The surface we are looking at belongs to an acetyltransferase from Bacilli. Our binder, an antibody Fv, covers a stretch of its strands and the neighbouring loops, where charged side chains lie among hydrophobic ones. The structures are computed, and every change in binding is a prediction rather than a measurement.

Here is the target: MNYIWNNDTLSLHDGDTLVAEIGFSTIDDGNTYVVERTWVSDAYRGQGIAGKITTTFITRVQEEGKKLLPLCTYTNKFMQKHPEYADLLAKK

And here is the starting antibody: VH: QVQLVQSGAEVKKPGSSVKVSCKVSGGSFSYTIINWVRQAPGQGLEWMGRILPGFDSINYAQKFQGRVTITADESTSTAYMELSSLRSEDTAVYYCARRGSSPYGDIWGQGTMVTVSS VL: DIQMTQSPSSLSASVGDRVTITCQASQDIGFSLNWYQHKPGKAPNLLISDADYLQTGVPSRFSGSGSGTHFTFTISSLQPEDIATYYCQHGRFSTPLTFGQGTKLEIK

Backbone model:
Amino acid sequence: MNYIWNNDTLSLHDGDTLVAEIGFSTIDDGNTYVVERTWVSDAYRGQGIAGKITTTFITRVQEEGKKLLPLCTYTNKFMQKHPEYADLLAKK
Amino acid sequence: QVQLVQSGAEVKKPGSSVKVSCKVSGGSFSYTIINWVRQAPGQGLEWMGRILPGFDSINYAQKFQGRVTITADESTSTAYMELSSLRSEDTAVYYCARRGSSPYGDIWGQGTMVTVSS
Amino acid sequence: DIQMTQSPSSLSASVGDRVTITCQASQDIGFSLNWYQHKPGKAPNLLISDADYLQTGVPSRFSGSGSGTHFTFTISSLQPEDIATYYCQHGRFSTPLTFGQGTKLEIK
Repeated sequence: MNYIWNNDTLSLHDGDTLVAEIGFSTIDDGNTYVVERTWVSDAYRGQGIAGKITTTFITRVQEEGKKLLPLCTYTNKFMQKHPEYADLLAKK
Repeated sequence: QVQLVQSGAEVKKPGSSVKVSCKVSGGSFSYTIINWVRQAPGQGLEWMGRILPGFDSINYAQKFQGRVTITADESTSTAYMELSSLRSEDTAVYYCARRGSSPYGDIWGQGTMVTVSS
Repeated sequence: DIQMTQSPSSLSASVGDRVTITCQASQDIGFSLNWYQHKPGKAPNLLISDADYLQTGVPSRFSGSGSGTHFTFTISSLQPEDIATYYCQHGRFSTPLTFGQGTKLEIK
């Protein structure tokens, strides 16, 4: 399985099959990632993939020194359960 | 329970402007995306733009760039869409909509009829 | 911008028929596609998100499938209350949102 980072998505592929995807936008001149959608294929649910792709996304945001605004349900709950990432949360 | 309540119907003359309000109640305003969509009689749905109020982040459809202004007032939890230089083709029902958290549903205002006639 | 093209633009069918509407995106949008039902005098109603996710309260006769650039919306057994115009809409966020042209569904 491999991750592909595009302009507005982080996608996880198993060969040619799209397994999961995070859809995002950016604000603050590209310094804040806004997570708007988290999706996992029905065939791959129950395998912890939503957590893996979310962790991959957050790690990249940390590495870039940027902020995160979790507007989708999954990512919002994930951030609540993982206070070690709280400093990434964008504030107005 | 989240609700979006829009301002009432308006009749406008060509060349004037209209400002439609959208009050959000029962949920977060600052950290939600509000979209504006219209439908002219006999036409399809047409996206006009969106705002993320807490960060004043605004995107416009290219067709409306220069004529549309989308704003928000966090103190009243109200978004606004102003369309200037009105023409008869701008006669439409204007909607505001809040996207529910993915993958869950949208919440739409009741619509605001704007009629442009001399 | 991503262009969304629906087919057919109008459709006439009988109660109980299987109805199929297609949507083509001008570029790969993955599963980021929504289907709306719009009845006169009402706000648009989201039926399906993320290509195949049926919204709460939407009858099971409605379904969606597809990915990439080609998507299908199906009503398995048409009911009289399904008279509406149906729209696809892409959900990508780095570009302006667009709706398809709509498919007007009528009962014979």

Numbering runs sequentially along each chain. Antibody residues are always marked heavy or light, and unmarked ones belong to the target.

At the outset, heavy F55 lies against I27, L69 and the tail from A90 to K92. Heavy R50 forms a salt bridge with E36, and heavy I33 touches E36 and L71. Light F93 covers G23 to S25, while light R92 and light S94 hold D8. This is our first template, the best design so far, against which a variant is judged.

We begin with light R92→G in CDR-L3, and predicted affinity is about the same. Glycine gives up the salt bridge and hardly reaches D8. Light F93 gains contact with R37, which may compensate, though other contacts with A90 and W39 are lost. The template stays.

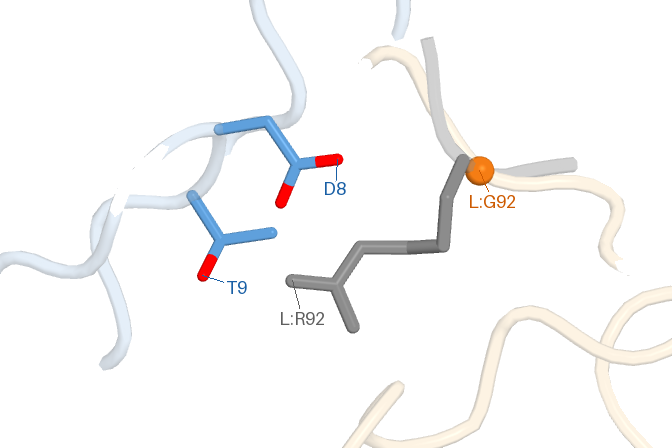
Light R92→G near D8 and T9, with the old side chain in gray, the new one in orange and target residues in blue. Dashes in these pictures mark polar contacts in a single prediction; the discussion ignores those that don't recur across predictions.

Heavy F55→Y, in CDR-H2, is predicted to weaken binding greatly. The phenylalanine sits among I27, L69 and the tail, but with tyrosine no reliable binding arrangement emerges. Perhaps this largely nonpolar site cannot accommodate a hydroxyl.

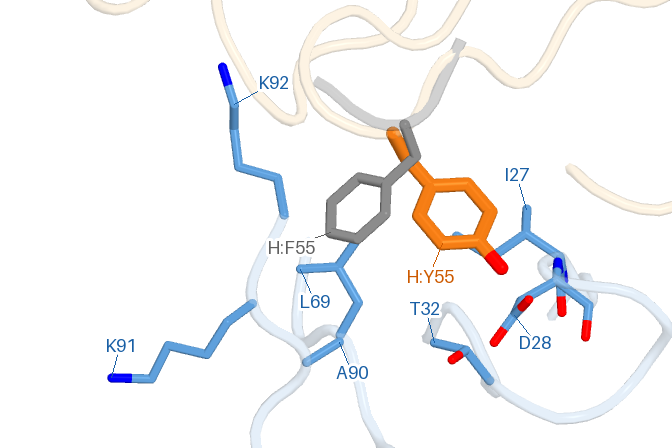
Heavy F55→Y, overlaid on the template's pose, with I27, L69 and A90 to K92.

With light F31→R, in CDR-L1, predicted affinity is much higher. Phenylalanine touches L18; arginine keeps that contact and also reaches W39, while light F93 picks up R37. A long, flexible, positive side chain plausibly suits an aromatic neighbour like tryptophan. This variant becomes the template.

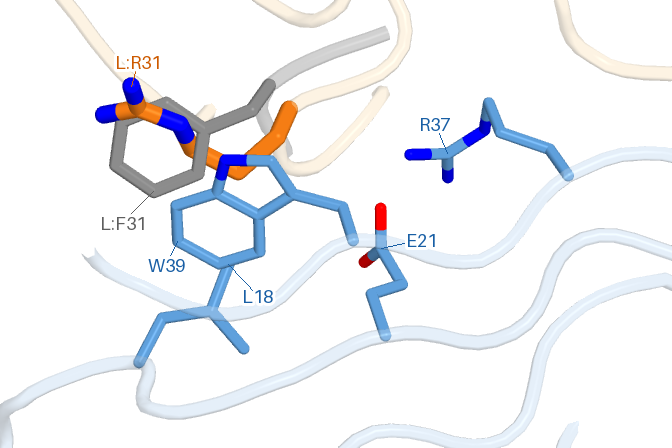
Light F31→R with L18, E21, R37 and W39.

Next is heavy Y104→D, in CDR-H3, and the modelled interface deteriorates. Neither residue touches the target consistently, so the contacts leave this result unexplained.

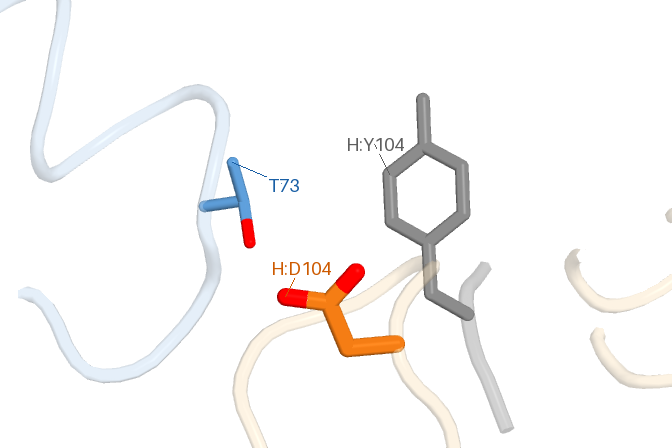
Heavy Y104→D with T73.

Light S32→D, in CDR-L1, is predicted to weaken binding sharply. Serine hydrogen-bonds to R37. You might expect aspartate to form a salt bridge there, but it only rests against the arginine. Meanwhile CDR-H3 gains bonds to E36, L71 and T73, and heavy R50 and heavy I33 both lose E36. The added charge seems to disturb the wider interface.

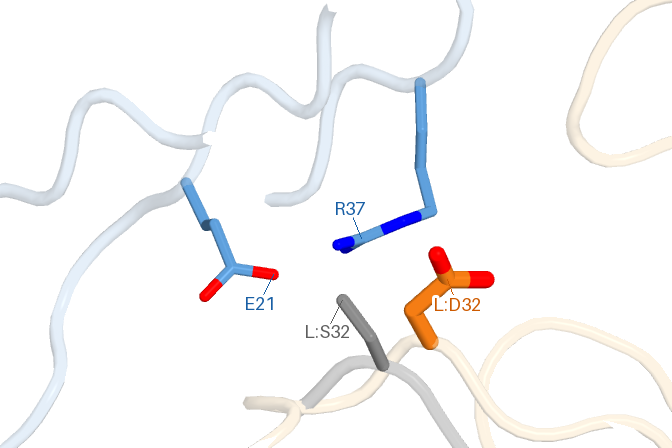
Light S32→D with E21 and R37.

For light D50→I, in CDR-L2, predicted affinity is far lower. In this template the aspartate lies against R37 and W39 and makes a salt bridge with R37. Isoleucine keeps the touch but cannot pair with the charge. The antibody shifts, and the bridge from heavy R50 to E36 breaks too, suggesting that the acid helps position the whole binder.

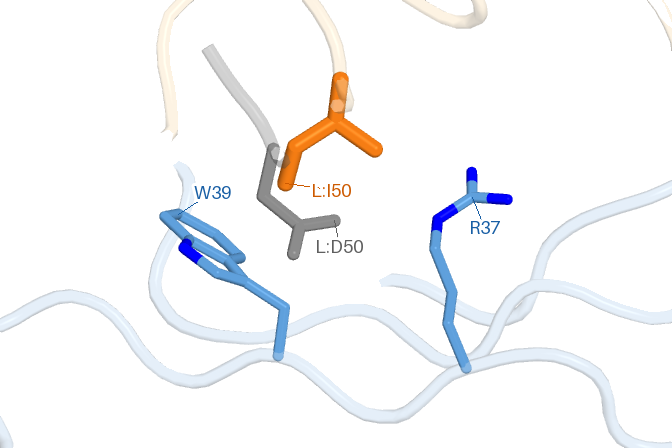
Light D50→I with R37 and W39.

Now take heavy S57→R, in CDR-H2: the modelled interface deteriorates badly. Serine only grazes I27, whereas arginine leans on it and forms a salt bridge with D28. But the binder moves, heavy F55 leaves I27, and heavy R50 and heavy I33 leave E36. The new bridge apparently cannot pay for those losses.

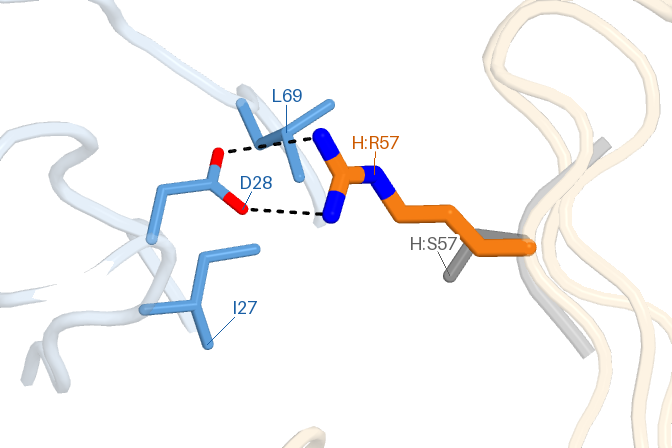
Heavy S57→R with I27, D28 and L69, the template overlaid on the variant's pose.

Light S32→A is predicted to strengthen binding. Alanine trades the hydrogen bond to R37 for simple packing, and elsewhere heavy S57 settles against I27 and heavy E74 against K92. Together with the aspartate result, this suggests that a small, uncharged side chain matters more here than a polar bond. We carry it into the template, alongside light R31.

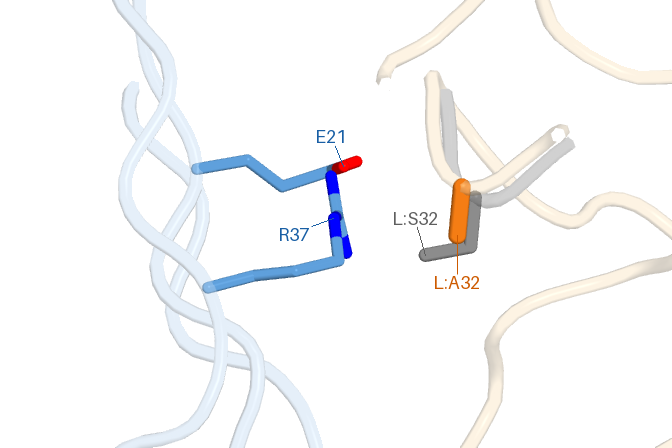
Light S32→A with E21 and R37.

With heavy I33→P, in CDR-H1, predicted affinity is much lower. Isoleucine rests on E36 and L71, while the proline variant has no dependable placement on the target. Proline is shorter and constrains the backbone, and either could be responsible.

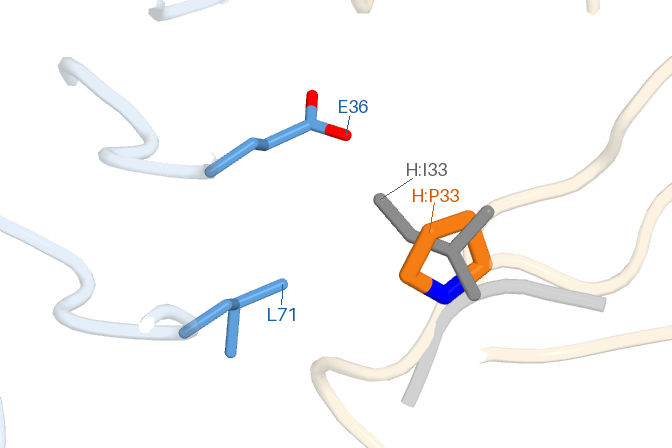
Heavy I33→P, overlaid on the template's pose, with E36 and L71.

We return to light R92→G, and on this template the modelled interface deteriorates severely. The arginine now hydrogen-bonds to T9 as well as pairing with D8, and glycine does neither. Also gone are the hydrogen bonds from heavy Y31 to the K92 backbone and from the light R31 backbone to E21. So the same edit can be neutral in one background and costly in another, perhaps because more now depends on that residue.

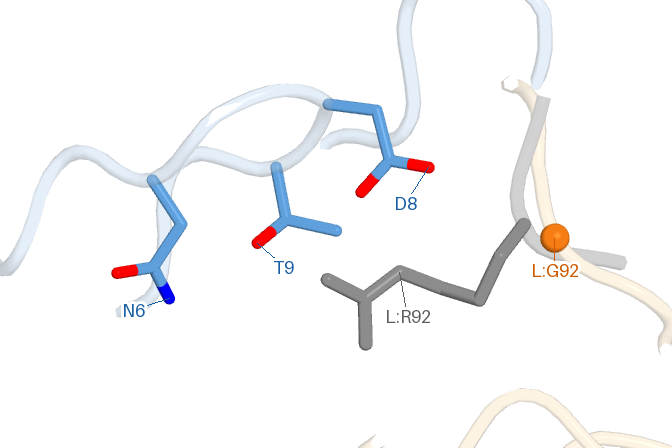
Light R92→G with N6, D8 and T9.

Light R92→F is predicted to weaken binding, though less drastically. The ring abandons D8 and T9 for E36 and L71, as the antibody repositions and heavy I33 and heavy R50 lose E36. Bulk alone does not seem to replace arginine's polar contacts.

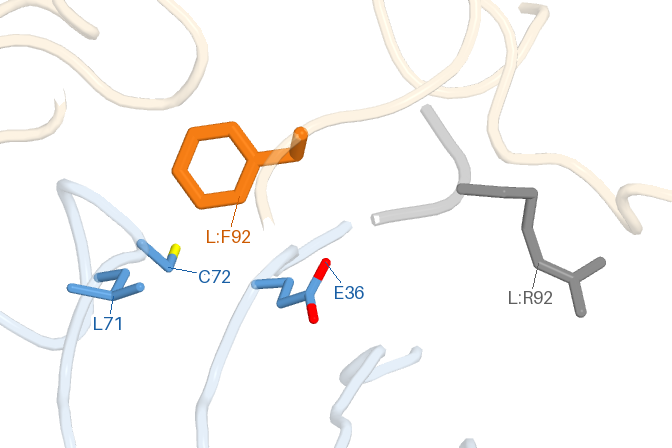
Light R92→F with E36, L71 and C72, the template overlaid on the variant's pose.

For heavy S57→Y, predicted affinity is far lower. Tyrosine touches I27, as serine already does, but the binder is displaced, and heavy R50 and heavy I33 again come off E36. With both arginine and tyrosine moving the antibody, I infer that this position has little room.

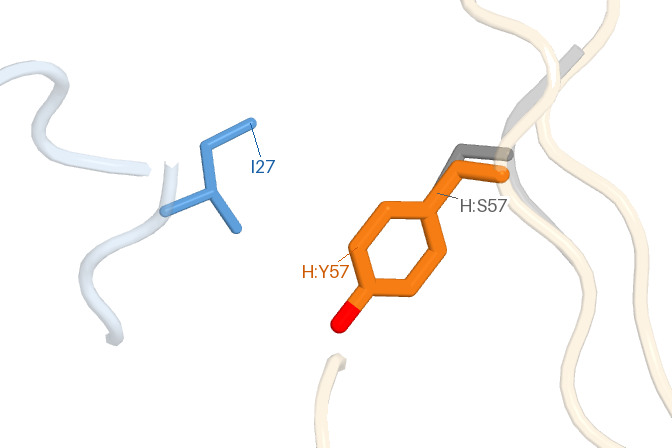
Heavy S57→Y with I27, the template overlaid on the variant's pose.

Light R31→Y makes the modelled interface deteriorate markedly. Tyrosine still touches L18 and W39, so reaching the tryptophan is not enough. The backbone hydrogen bond to E21 disappears, as do those from heavy Y31 to K92 and light R92 to T9. Both aromatic residues fare worse here than arginine, which points to its charge or flexibility.

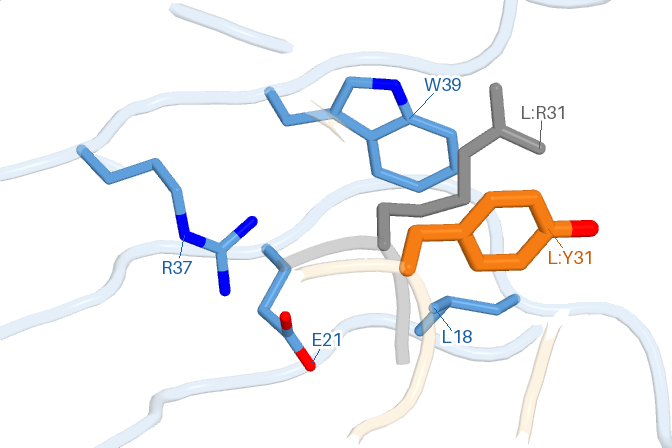
Light R31→Y with L18, E21, R37 and W39.

Light S94→Y, in CDR-L3, is predicted to weaken binding greatly. Serine hydrogen-bonds to D8 through both backbone and side chain. Tyrosine loses those bonds and lies against S25 instead, and light R92 lets go of T9. The ring is probably too large to sit so close to this loop.

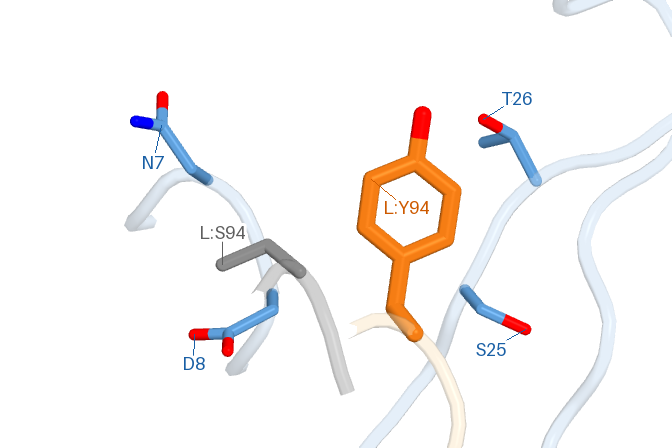
Light S94→Y with N7, D8, S25 and T26.

With light D52→S, in CDR-L2, predicted affinity is essentially unchanged. Aspartate only brushes W39 and serine makes no lasting contact, as we might expect at the rim of an interface. The template stays.

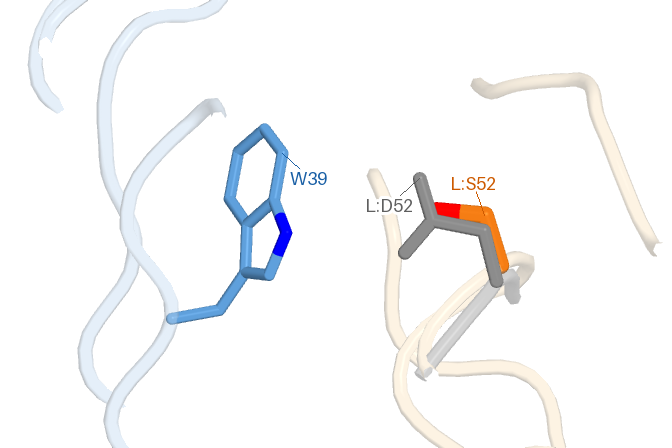
Light D52→S with W39.

The best design overall, then, carries light F31→R/S32→A, and its predicted affinity is much higher than at the start, with a confidently modelled interface.

Here is its sequence: VH: QVQLVQSGAEVKKPGSSVKVSCKVSGGSFSYTIINWVRQAPGQGLEWMGRILPGFDSINYAQKFQGRVTITADESTSTAYMELSSLRSEDTAVYYCARRGSSPYGDIWGQGTMVTVSS VL: DIQMTQSPSSLSASVGDRVTITCQASQDIGRALNWYQHKPGKAPNLLISDADYLQTGVPSRFSGSGSGTHFTFTISSLQPEDIATYYCQHGRFSTPLTFGQGTKLEIK

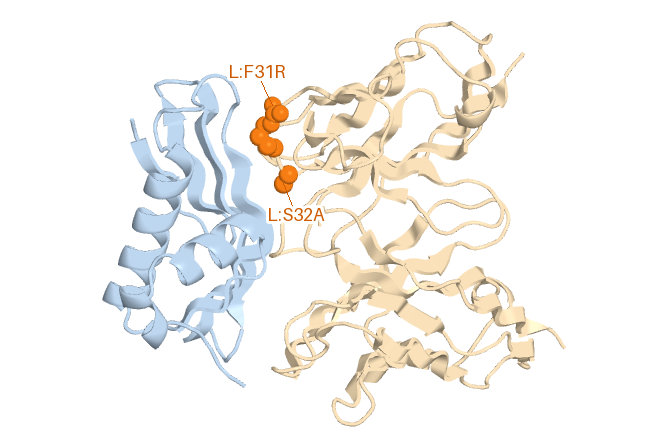
The final complex, with the target in pale blue, the antibody in pale orange and the changed side chains as orange spheres.

So what does this target want? On the light chain, the predictions favor arginine at 31 against L18 and W39, a small alanine at 32 beside R37, and an acid at 50 to pair with R37. They favor arginine at light 92 and serine at light 94 to hold the D8 loop, with light F93 over the strands.

On the heavy chain, they favor phenylalanine at 55 among I27, L69 and the tail, isoleucine at 33, and a small residue at 57. Heavy R50 is never edited, but every variant seen to lose its bridge to E36 has lower predicted affinity.

They disfavor bulk at heavy 57 and light 94, aromatics at light 31, aspartate at light 32 or heavy 104, proline at heavy 33, and a hydroxyl on the ring at heavy 55. Above all, they disfavor new contacts that come at the price of pulling heavy R50 and heavy I33 away from E36.